# Changing a minibinder against a GreA/GreB C-terminal domain protein

The target was a transcription elongation factor GreA/GreB C-terminal domain-containing protein from Flavobacteriia, possibly just one domain of it.

Target sequence: MSIKNQIINHYQVLLQDKIDVYQDLIASLTEDAQNDAKSSAGDKHETTLSKLHIEQEKIALKLNEALTQKQVVTKIDLDQQTDRVVLGSLVKTNNLIVLIATALPKITIDNQSFFSISPQSPLGEQLLGQEIGHTFQMNQVHYEILEIL

Starting 68-residue minibinder: SRRAEEIVERFLARLRAAQAAGDEAEARRLMKEFVAEMRALGEEVEYIEAYLIAYGMTEEELRRYFED

The two are predicted to dock like this:
């Protein structure tokens, strides 16, 4: 299994796990809100119901974000070979190795760190469309593209 | 998100100014404030590192602030 395949599989599992957790949490919060609304003792407080609604909206936003990120990762072509950095490229530089996809946690494999960033980020914009040998500076850090996978 | 990106941009501008002034106490205070702001948006610590890398922080700098 290629290193790019390992990275993408890791992110697919991570994102699906987050989606599953958020979906379960939304279902639980929806049930709690319905139970509070049905209380016959009048123990429901407007503040409690307002807090449940705020939490539901917060979790729904996180779920939507995770679903969008999973779509980005799912569309990456593992067999793609390009001369220029595109969405889905794994770019090796003199400083770091970065997947051009969406902002996701660092992966460490065999003492090597891999990062994932959005193509709309400053580093992503500097890399996107460039070829091996391209150099640039960002915050006084010098970068050179060494490999595109 | 766009809001997270704005927070990162502001933080890094302030961090670089503190570093240029040699003000390590201010740099650490800014990092704590930044992490708190990102967490208030619901960002997990591991995702925050991706934003910082995307805005030009080095892996060595990350280790200094995000030790395991």
């Amino acid at each position: 299994m290629s290193i790019k395949n390992q990275i993408i599989n890791h992110y697919q599992v991570l994102l699906q796990d987050k989606i599953d957790v958020y979906q379960d949490l939304i279902a639980s919060l929806t049930e709690d809100a319905q139970n509070d609304a049905k209380s016959s003792a009048g123990d429901k407080h407007e503040t409690t119901l307002s807090k449940l609604h705020i939490e539901q909206e917060k979790i729904a936003l996180k779920l939507n974000e995770a679903l969008t990120q999973k779509q980005v990762v799912t569309k990456i072509d593992l067999d793609q070979q390009t001369d220029r950095v595109v969405l889905g490229s794994l770019v090796k530089t003199n400083n770091l190795i970065v997947l051009i996809a969406t902002a996701l946690p660092k992966i460490t494999i065999d003492n090597q760190s891999f990062f994932s960033i959005s193509p709309q980020s400053p580093l992503g914009e500097q890399l996107l469309g460039q070829e091996i040998g391209h150099t640039f500076q960002m915050n006084q850090v010098h970068y050179e593209i060494l490999e595109i996978l | 998100s766009r809001r997270a990106e704005e927070i990162v941009e502001r933080f890094l501008a302030r961090l670089r100014a503190a570093q240029a002034a040699g003000d390590e106490a201010e740099a650490r205070r800014l990092m704590k404030e930044f992490v708190a702001e990102m967490r208030a948006l619901g960002e997990e610590v591991e995702y925050i590192e991706a934003y910082l890398i995307a805005y030009g922080m080095t892996e060595e700098e990350l280790r200094r602030y995000f030790e395991d």

The site combined hydrophobic target residues (L96, A103, L104, P105, F115, I117, P122, L123, M138, V141) with polar ones such as K18, K62, K106 and N139. The starting binder met it mainly through helix 3, the flanking loops and helix 4.

All structures and binding effects here were model predictions, and experiments might disagree. Each round applied script-chosen changes to the current lead, meaning the best design so far. Residues below belong to the binder unless marked as the target's.

## Round 1: L12M, I53V

L12 in helix 1 had no steady target contact, while I53 in helix 3 rested on target L96 and F115. The pair was predicted to improve binding and became the current lead. V53 kept both partners, M12 grazed target N139, and R16 settled against it too. The smaller valine may have fitted better, though neither change was tested alone.

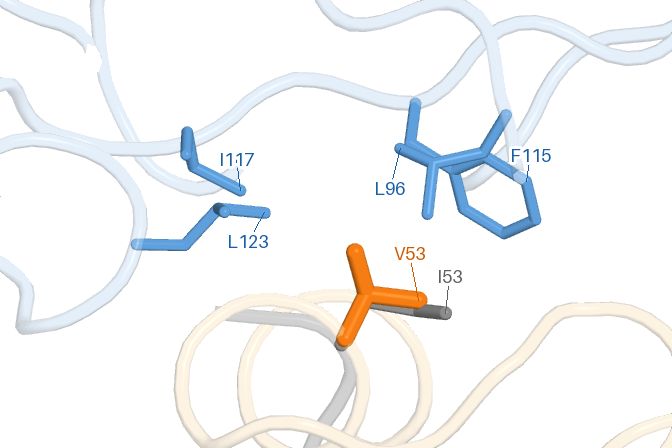
I53V beside target L96, F115, I117 and L123, with the old side chain gray, the new one orange and target residues blue. Only one of the repeated predictions is pictured each time, with dashes for its possible hydrogen bonds; the description keeps to bonds found in a majority of the models.

## Round 2: Y55H, E67P

Y55, ending helix 3, lay against target P122 and hydrogen-bonded through its backbone to target N139. E67 in helix 4 had no regular partner. Computed binding was essentially unchanged, so the current lead stayed. Histidine preserved both interactions, suggesting that neither needed tyrosine, and P67 made no lasting contact.

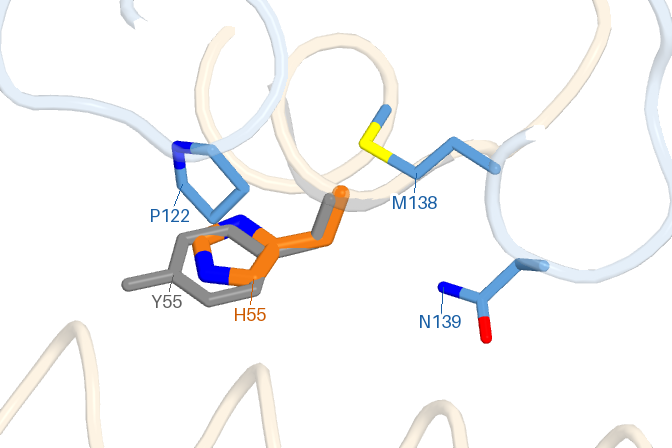
Y55H with target P122, M138 and N139.

## Round 3: V53F, G56A

V53 touched target L96 and F115, and loop residue G56 skimmed target M138, N139, V141 and Y143. The result was a large predicted loss. A56 reached target M138 and N139, but F53 lost target L96, and L62 left target F115. The phenyl ring may have been too bulky for this patch.

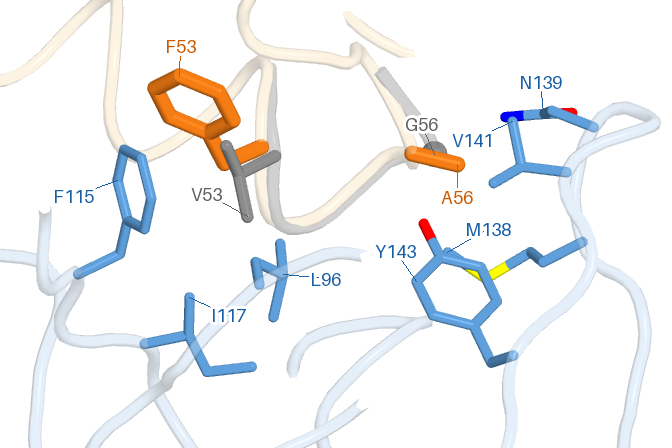
V53F and G56A among target L96, F115, M138 and N139.

## Round 4: V53L, G56A

Leucine replaced the valine bridging target L96 and F115, and the glycine near target M138 again became alanine. Computed binding went down sharply. L53 also kept only target F115, and E59 lost its hydrogen bond to target S113. Position 53 may prefer a beta-branched hydrophobic side chain, but the shared G56A could also explain both rounds.

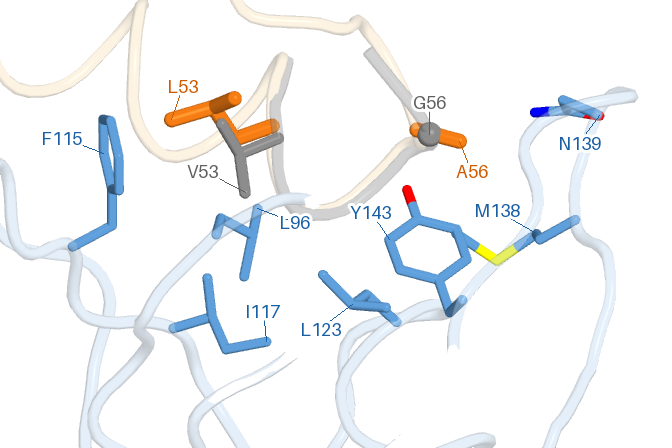
V53L and G56A with target L96, F115, M138 and N139.

## Round 5: M12L, E44D, A50F

M12 brushed target N139, loop residue E44 formed a salt bridge with target K18, and A50 in helix 3 touched target A103. This variant was predicted to bind worse. L12 met target N139 and F50 added target I117 and S121, but the shorter D44 lost the bridge. Y47 also left target L104 and A54 left target I117, so the ring may have displaced useful packing.

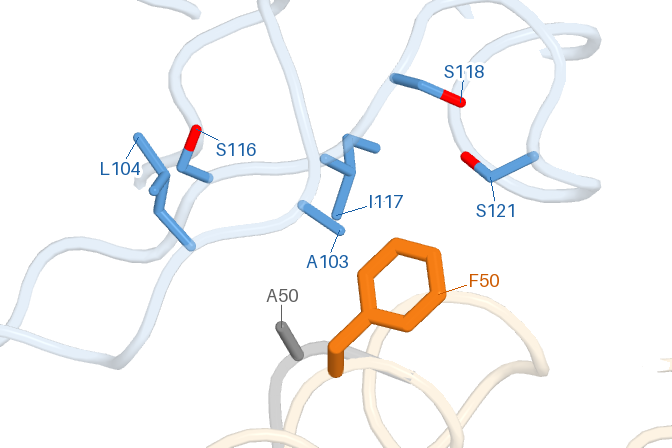
A50F near target A103, L104, I117 and S121.

## Round 6: G42Y, Y55M, E59T

Loop residue G42 grazed target K62, Y55 engaged target P122 and N139, and E59 in helix 4 contacted target S113 and F115. Together the changes were predicted to impair binding greatly. Y42 found no partner, M55 kept the old contacts, and T59 moved its hydrogen bond from target S113 to the backbone of target N95. These contacts hardly explained the loss, though the loop may have needed glycine's flexibility.

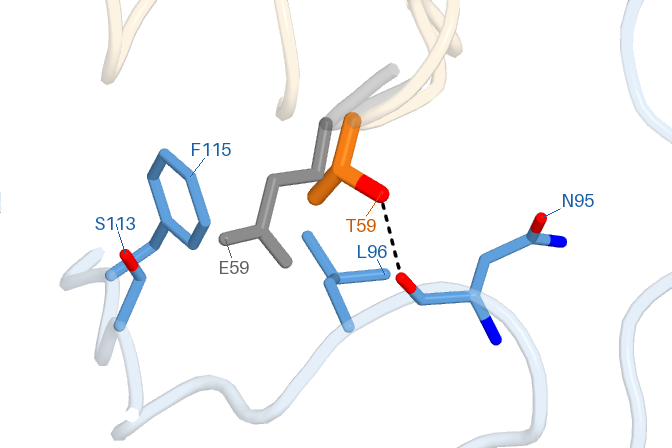
E59T alongside target N95, L96, S113 and F115.

## Round 7: Y55H, G56E, E60R

Y55 contacted target P122 and N139, G56 only skimmed the surface around target M138, and E60 in helix 4 had no steady partner. Computed binding went up, and all three changes entered the current lead.

E56 lay against target P122, L123 and M138, while H55 kept only target P122 and R60 stayed free. Elsewhere, E49 reached target K106, T58 reached target M138 and E61 hydrogen-bonded to target N139, although E59 left target S113 and F115. Glutamate's methylene groups plausibly covered hydrophobic surface that glycine had left open, but its contribution was not isolated.

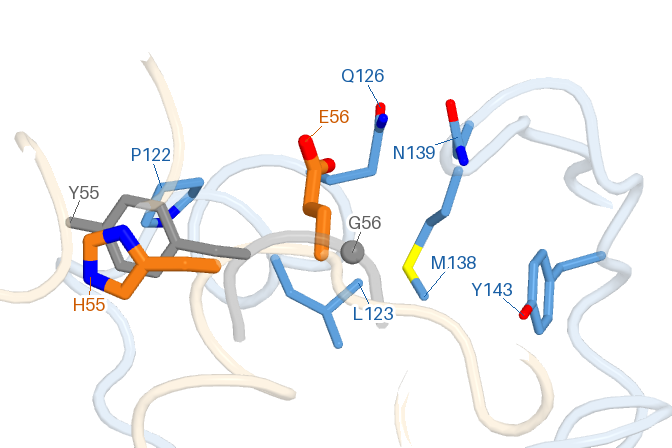
G56E and Y55H with target P122, L123, M138 and N139.

## Round 8: R16H, L41I, E56D

R16 in helix 1 touched target N139, the backbone of L41 in helix 2 hydrogen-bonded to target K62, and E56 covered target P122, L123 and M138. A large predicted loss followed. H16 kept its partner, but I41 did not. D56 gained a hydrogen bond to target Y143 while leaving target P122 and L123, perhaps because aspartate was too short to cover them.

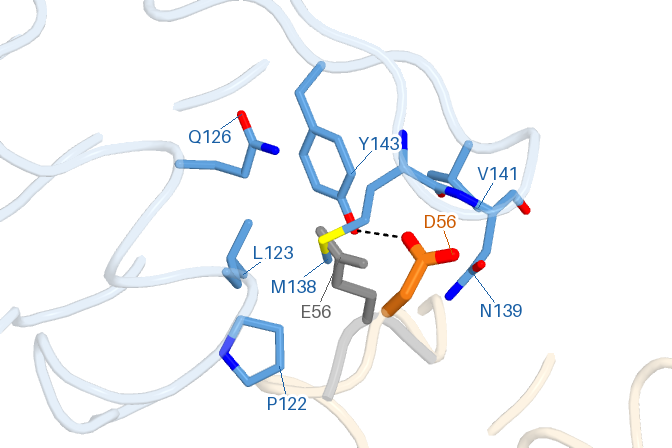
E56D among target P122, L123, M138 and Y143.

## Round 9: Y47I, A50T, E61Y

Y47 in helix 3 hydrogen-bonded to target K18 and lay across target L104 and P105. A50 lightly touched target L104, S116 and I117, and E61 in helix 4 bonded to target N139. The variant was predicted to bind far worse. It had no reliable placement from which to read contacts, but losing tyrosine's ring and hydroxyl was one plausible cause.

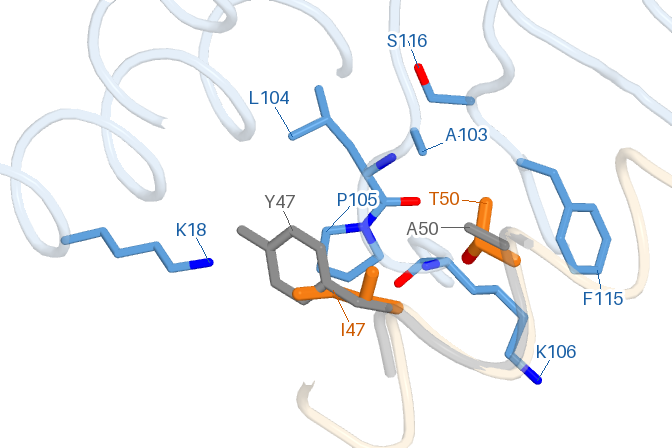
Y47I and A50T laid onto the current lead's pose, near target K18, L104 and P105.

## Round 10: A13P, A50Y, E56G

A13 in helix 1 had no steady contact, A50 sat loosely by target I117, and E56 covered target P122, L123 and M138. Predicted binding stayed about level, and the current lead was retained. The binder shifted, with Y50 against target A103 and I117, P13 grazing target N139, and G56 making only faint contacts. New aromatic packing may have offset the missing glutamate.

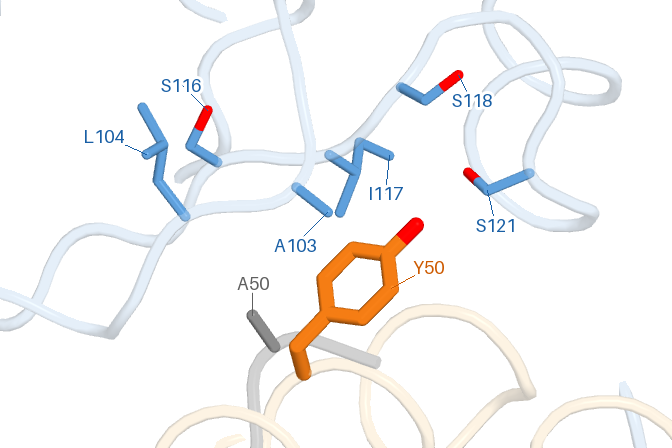
A50Y beside target A103, L104, I117 and S121.

## Round 11: E46T, A54V, E56Q

In helix 3, E46 touched target P105, while A54 sat on target I117 and shared a backbone hydrogen bond with target L123. E56 also touched target L123. Computed binding fell steeply, leaving no trustworthy pose. With the two backbones so close at position 54, valine may not have fitted, though the other changes could have contributed.

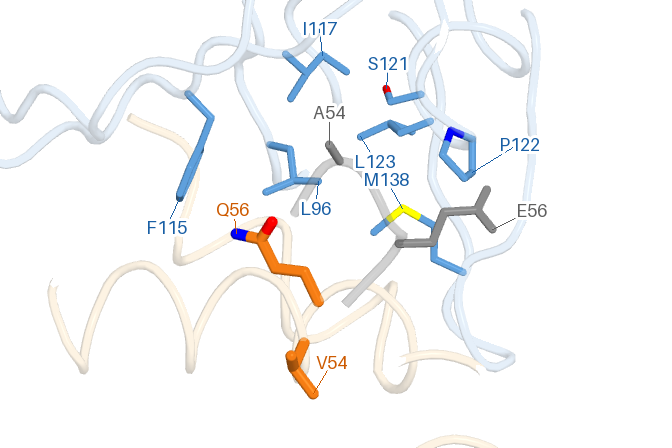
A54V and E56Q overlaid on the current lead's pose, with target I117, P122, L123 and M138.

## Round 12: A20Q, T58P

A20 in helix 1 had no regular partner, and loop residue T58 rested on target M138 and V141. The pair was predicted to impair binding severely. Q20 remained free, P58 kept only target V141, E56 left target L123, and E61 lost its hydrogen bond to target N139. Proline's rigid backbone probably disturbed the loop and its neighbors.

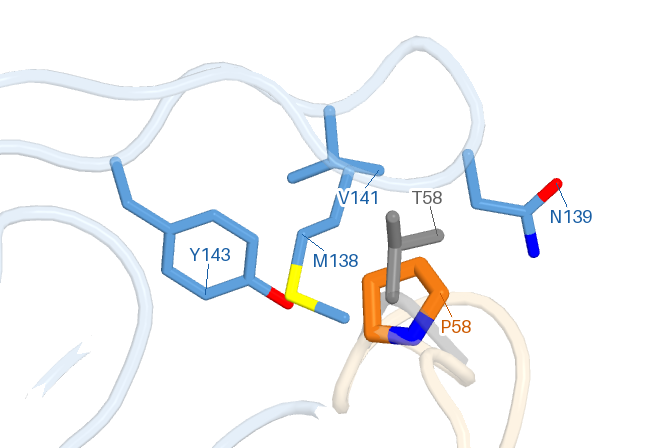
T58P near target M138, N139, V141 and Y143.

## Round 13: E56G, E59A

E56 spanned target P122, L123 and M138, and E59 leaned on target L96. Trimming both brought a predicted loss. G56 retained only glancing contacts, A59 just reached target N95, and T58 left target M138. Reduced packing was the likely reason, with either change potentially responsible.

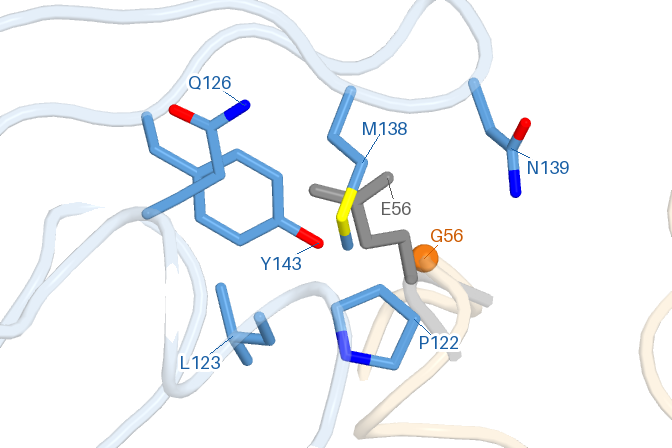
E56G with target P122, L123, M138 and N139.

## Round 14: E56G, T58P

Both loop residues touched target M138, with E56 also on target P122 and L123 and T58 on target V141. Computed binding went down. G56 merely skimmed the surface, and P58 again lost target M138. The drop was smaller than in round 12, possibly because glycine helped the loop accommodate proline.

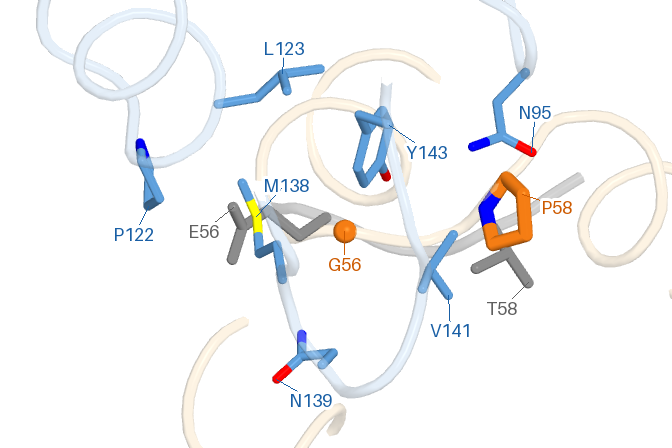
E56G and T58P among target P122, L123, M138 and V141.

## Round 15: L41K, E46M, A54I

L41 bonded through its backbone to target K62, E46 touched target P105, and A54 nestled against target I117 and L123. This combination was predicted to bind much worse and could not be placed with confidence. As in round 11, crowding at position 54 was plausible, but both rounds also replaced E46.

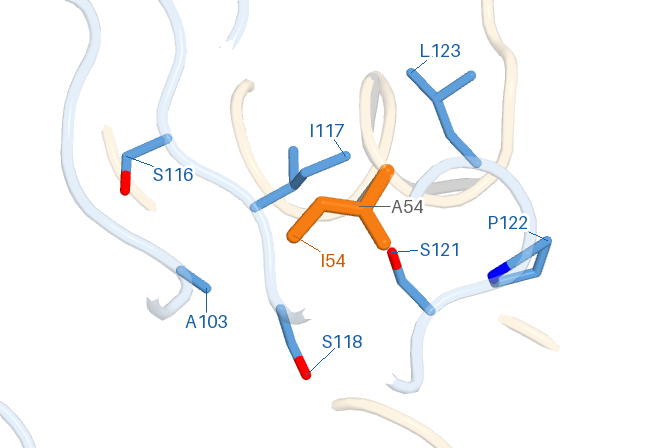
A54I superimposed on the current lead's pose, beside target I117, S121, P122 and L123.

## Round 16: R16A, E49L, V53T

R16 touched target N139, E49 in helix 3 met target F115 and formed a salt bridge with target K106, and V53 contacted target L96 and F115. The predicted loss was large, with no dependable pose. Leucine could not supply the charge pair, and threonine brought a hydroxyl to a hydrophobic patch, so either might have been costly.

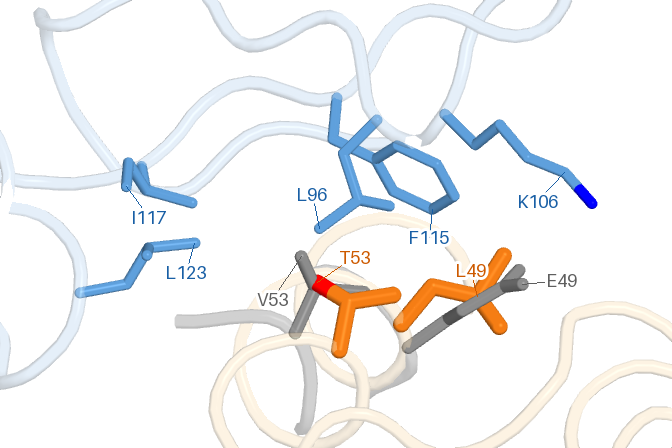
V53T and E49L laid onto the current lead's pose, with target L96, K106 and F115.

## Round 17: G42Q, Y47L, E56D

G42 brushed target K62, Y47 engaged target K18, L104 and P105, and E56 covered target P122, L123 and M138. Computed binding dropped heavily, and the binder's placement was uncertain. Each position had featured in an earlier large loss, so reduced loop flexibility, the missing ring and the shorter acid were all candidate causes.

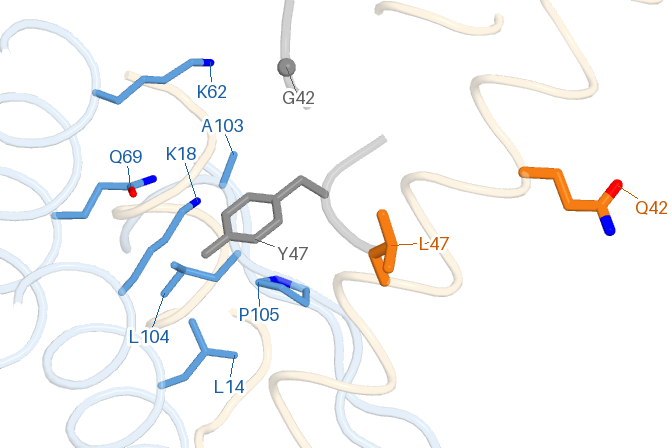
Y47L and G42Q overlaid on the current lead's pose, near target K18, K62, L104 and P105.

## Round 18: E46I, M57W, E59S

E46 rested on target P105, loop residue M57 grazed target M138, and E59 touched target L96. These changes were predicted to impair binding greatly. No reliable pose emerged, so contacts could not explain the result. Tryptophan may have crowded the loop, or the loss of E46 may have mattered.

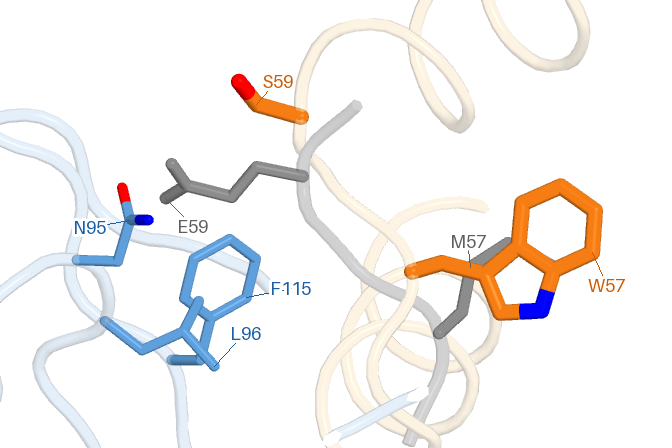
E59S and M57W superimposed on the current lead's pose, with target N95, L96 and F115.

## The final design and what the target wants

The best design came from round 7 and carried L12M, I53V, Y55H, G56E and E60R. It was predicted to bind far better than the start, with a confidently modelled interface.

Final sequence: SRRAEEIVERFMARLRAAQAAGDEAEARRLMKEFVAEMRALGEEVEYIEAYLVAHEMTERELRRYFED

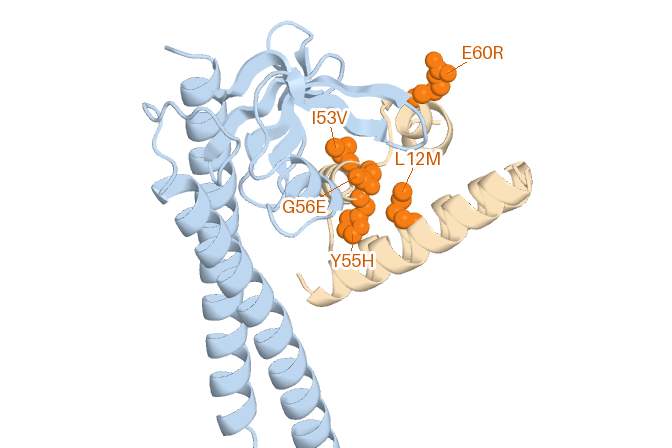
The whole final complex, with the target pale blue, the binder pale orange and side chains that differ from the start as orange spheres.

The predictions favored a closely fitted helix 3. It offered a tyrosine at 47 to target K18, L104 and P105, a compact hydrophobic valine at 53 to target L96 and F115, and a small alanine at 54 where the backbone met target L123. E46 covered target P105, and E49 paired with target K106. Position 55 accepted either tyrosine or histidine against target P122.

Beyond the helix, the predictions favored glutamate's reach at 56 across target P122, L123 and M138, threonine at 58 on target M138 and V141, and a hydrogen-bonding side chain at 61 for target N139.

They argued against larger or polar residues at 53, branched residues at 54, aliphatic residues at 47, aspartate at 56, proline at 58, and replacing G42 or E46. Because every change came with others, these preferences remained inferences. New contacts often accompanied a predicted loss when existing packing disappeared, so the safer approach was to add coverage while preserving the fit of helix 3.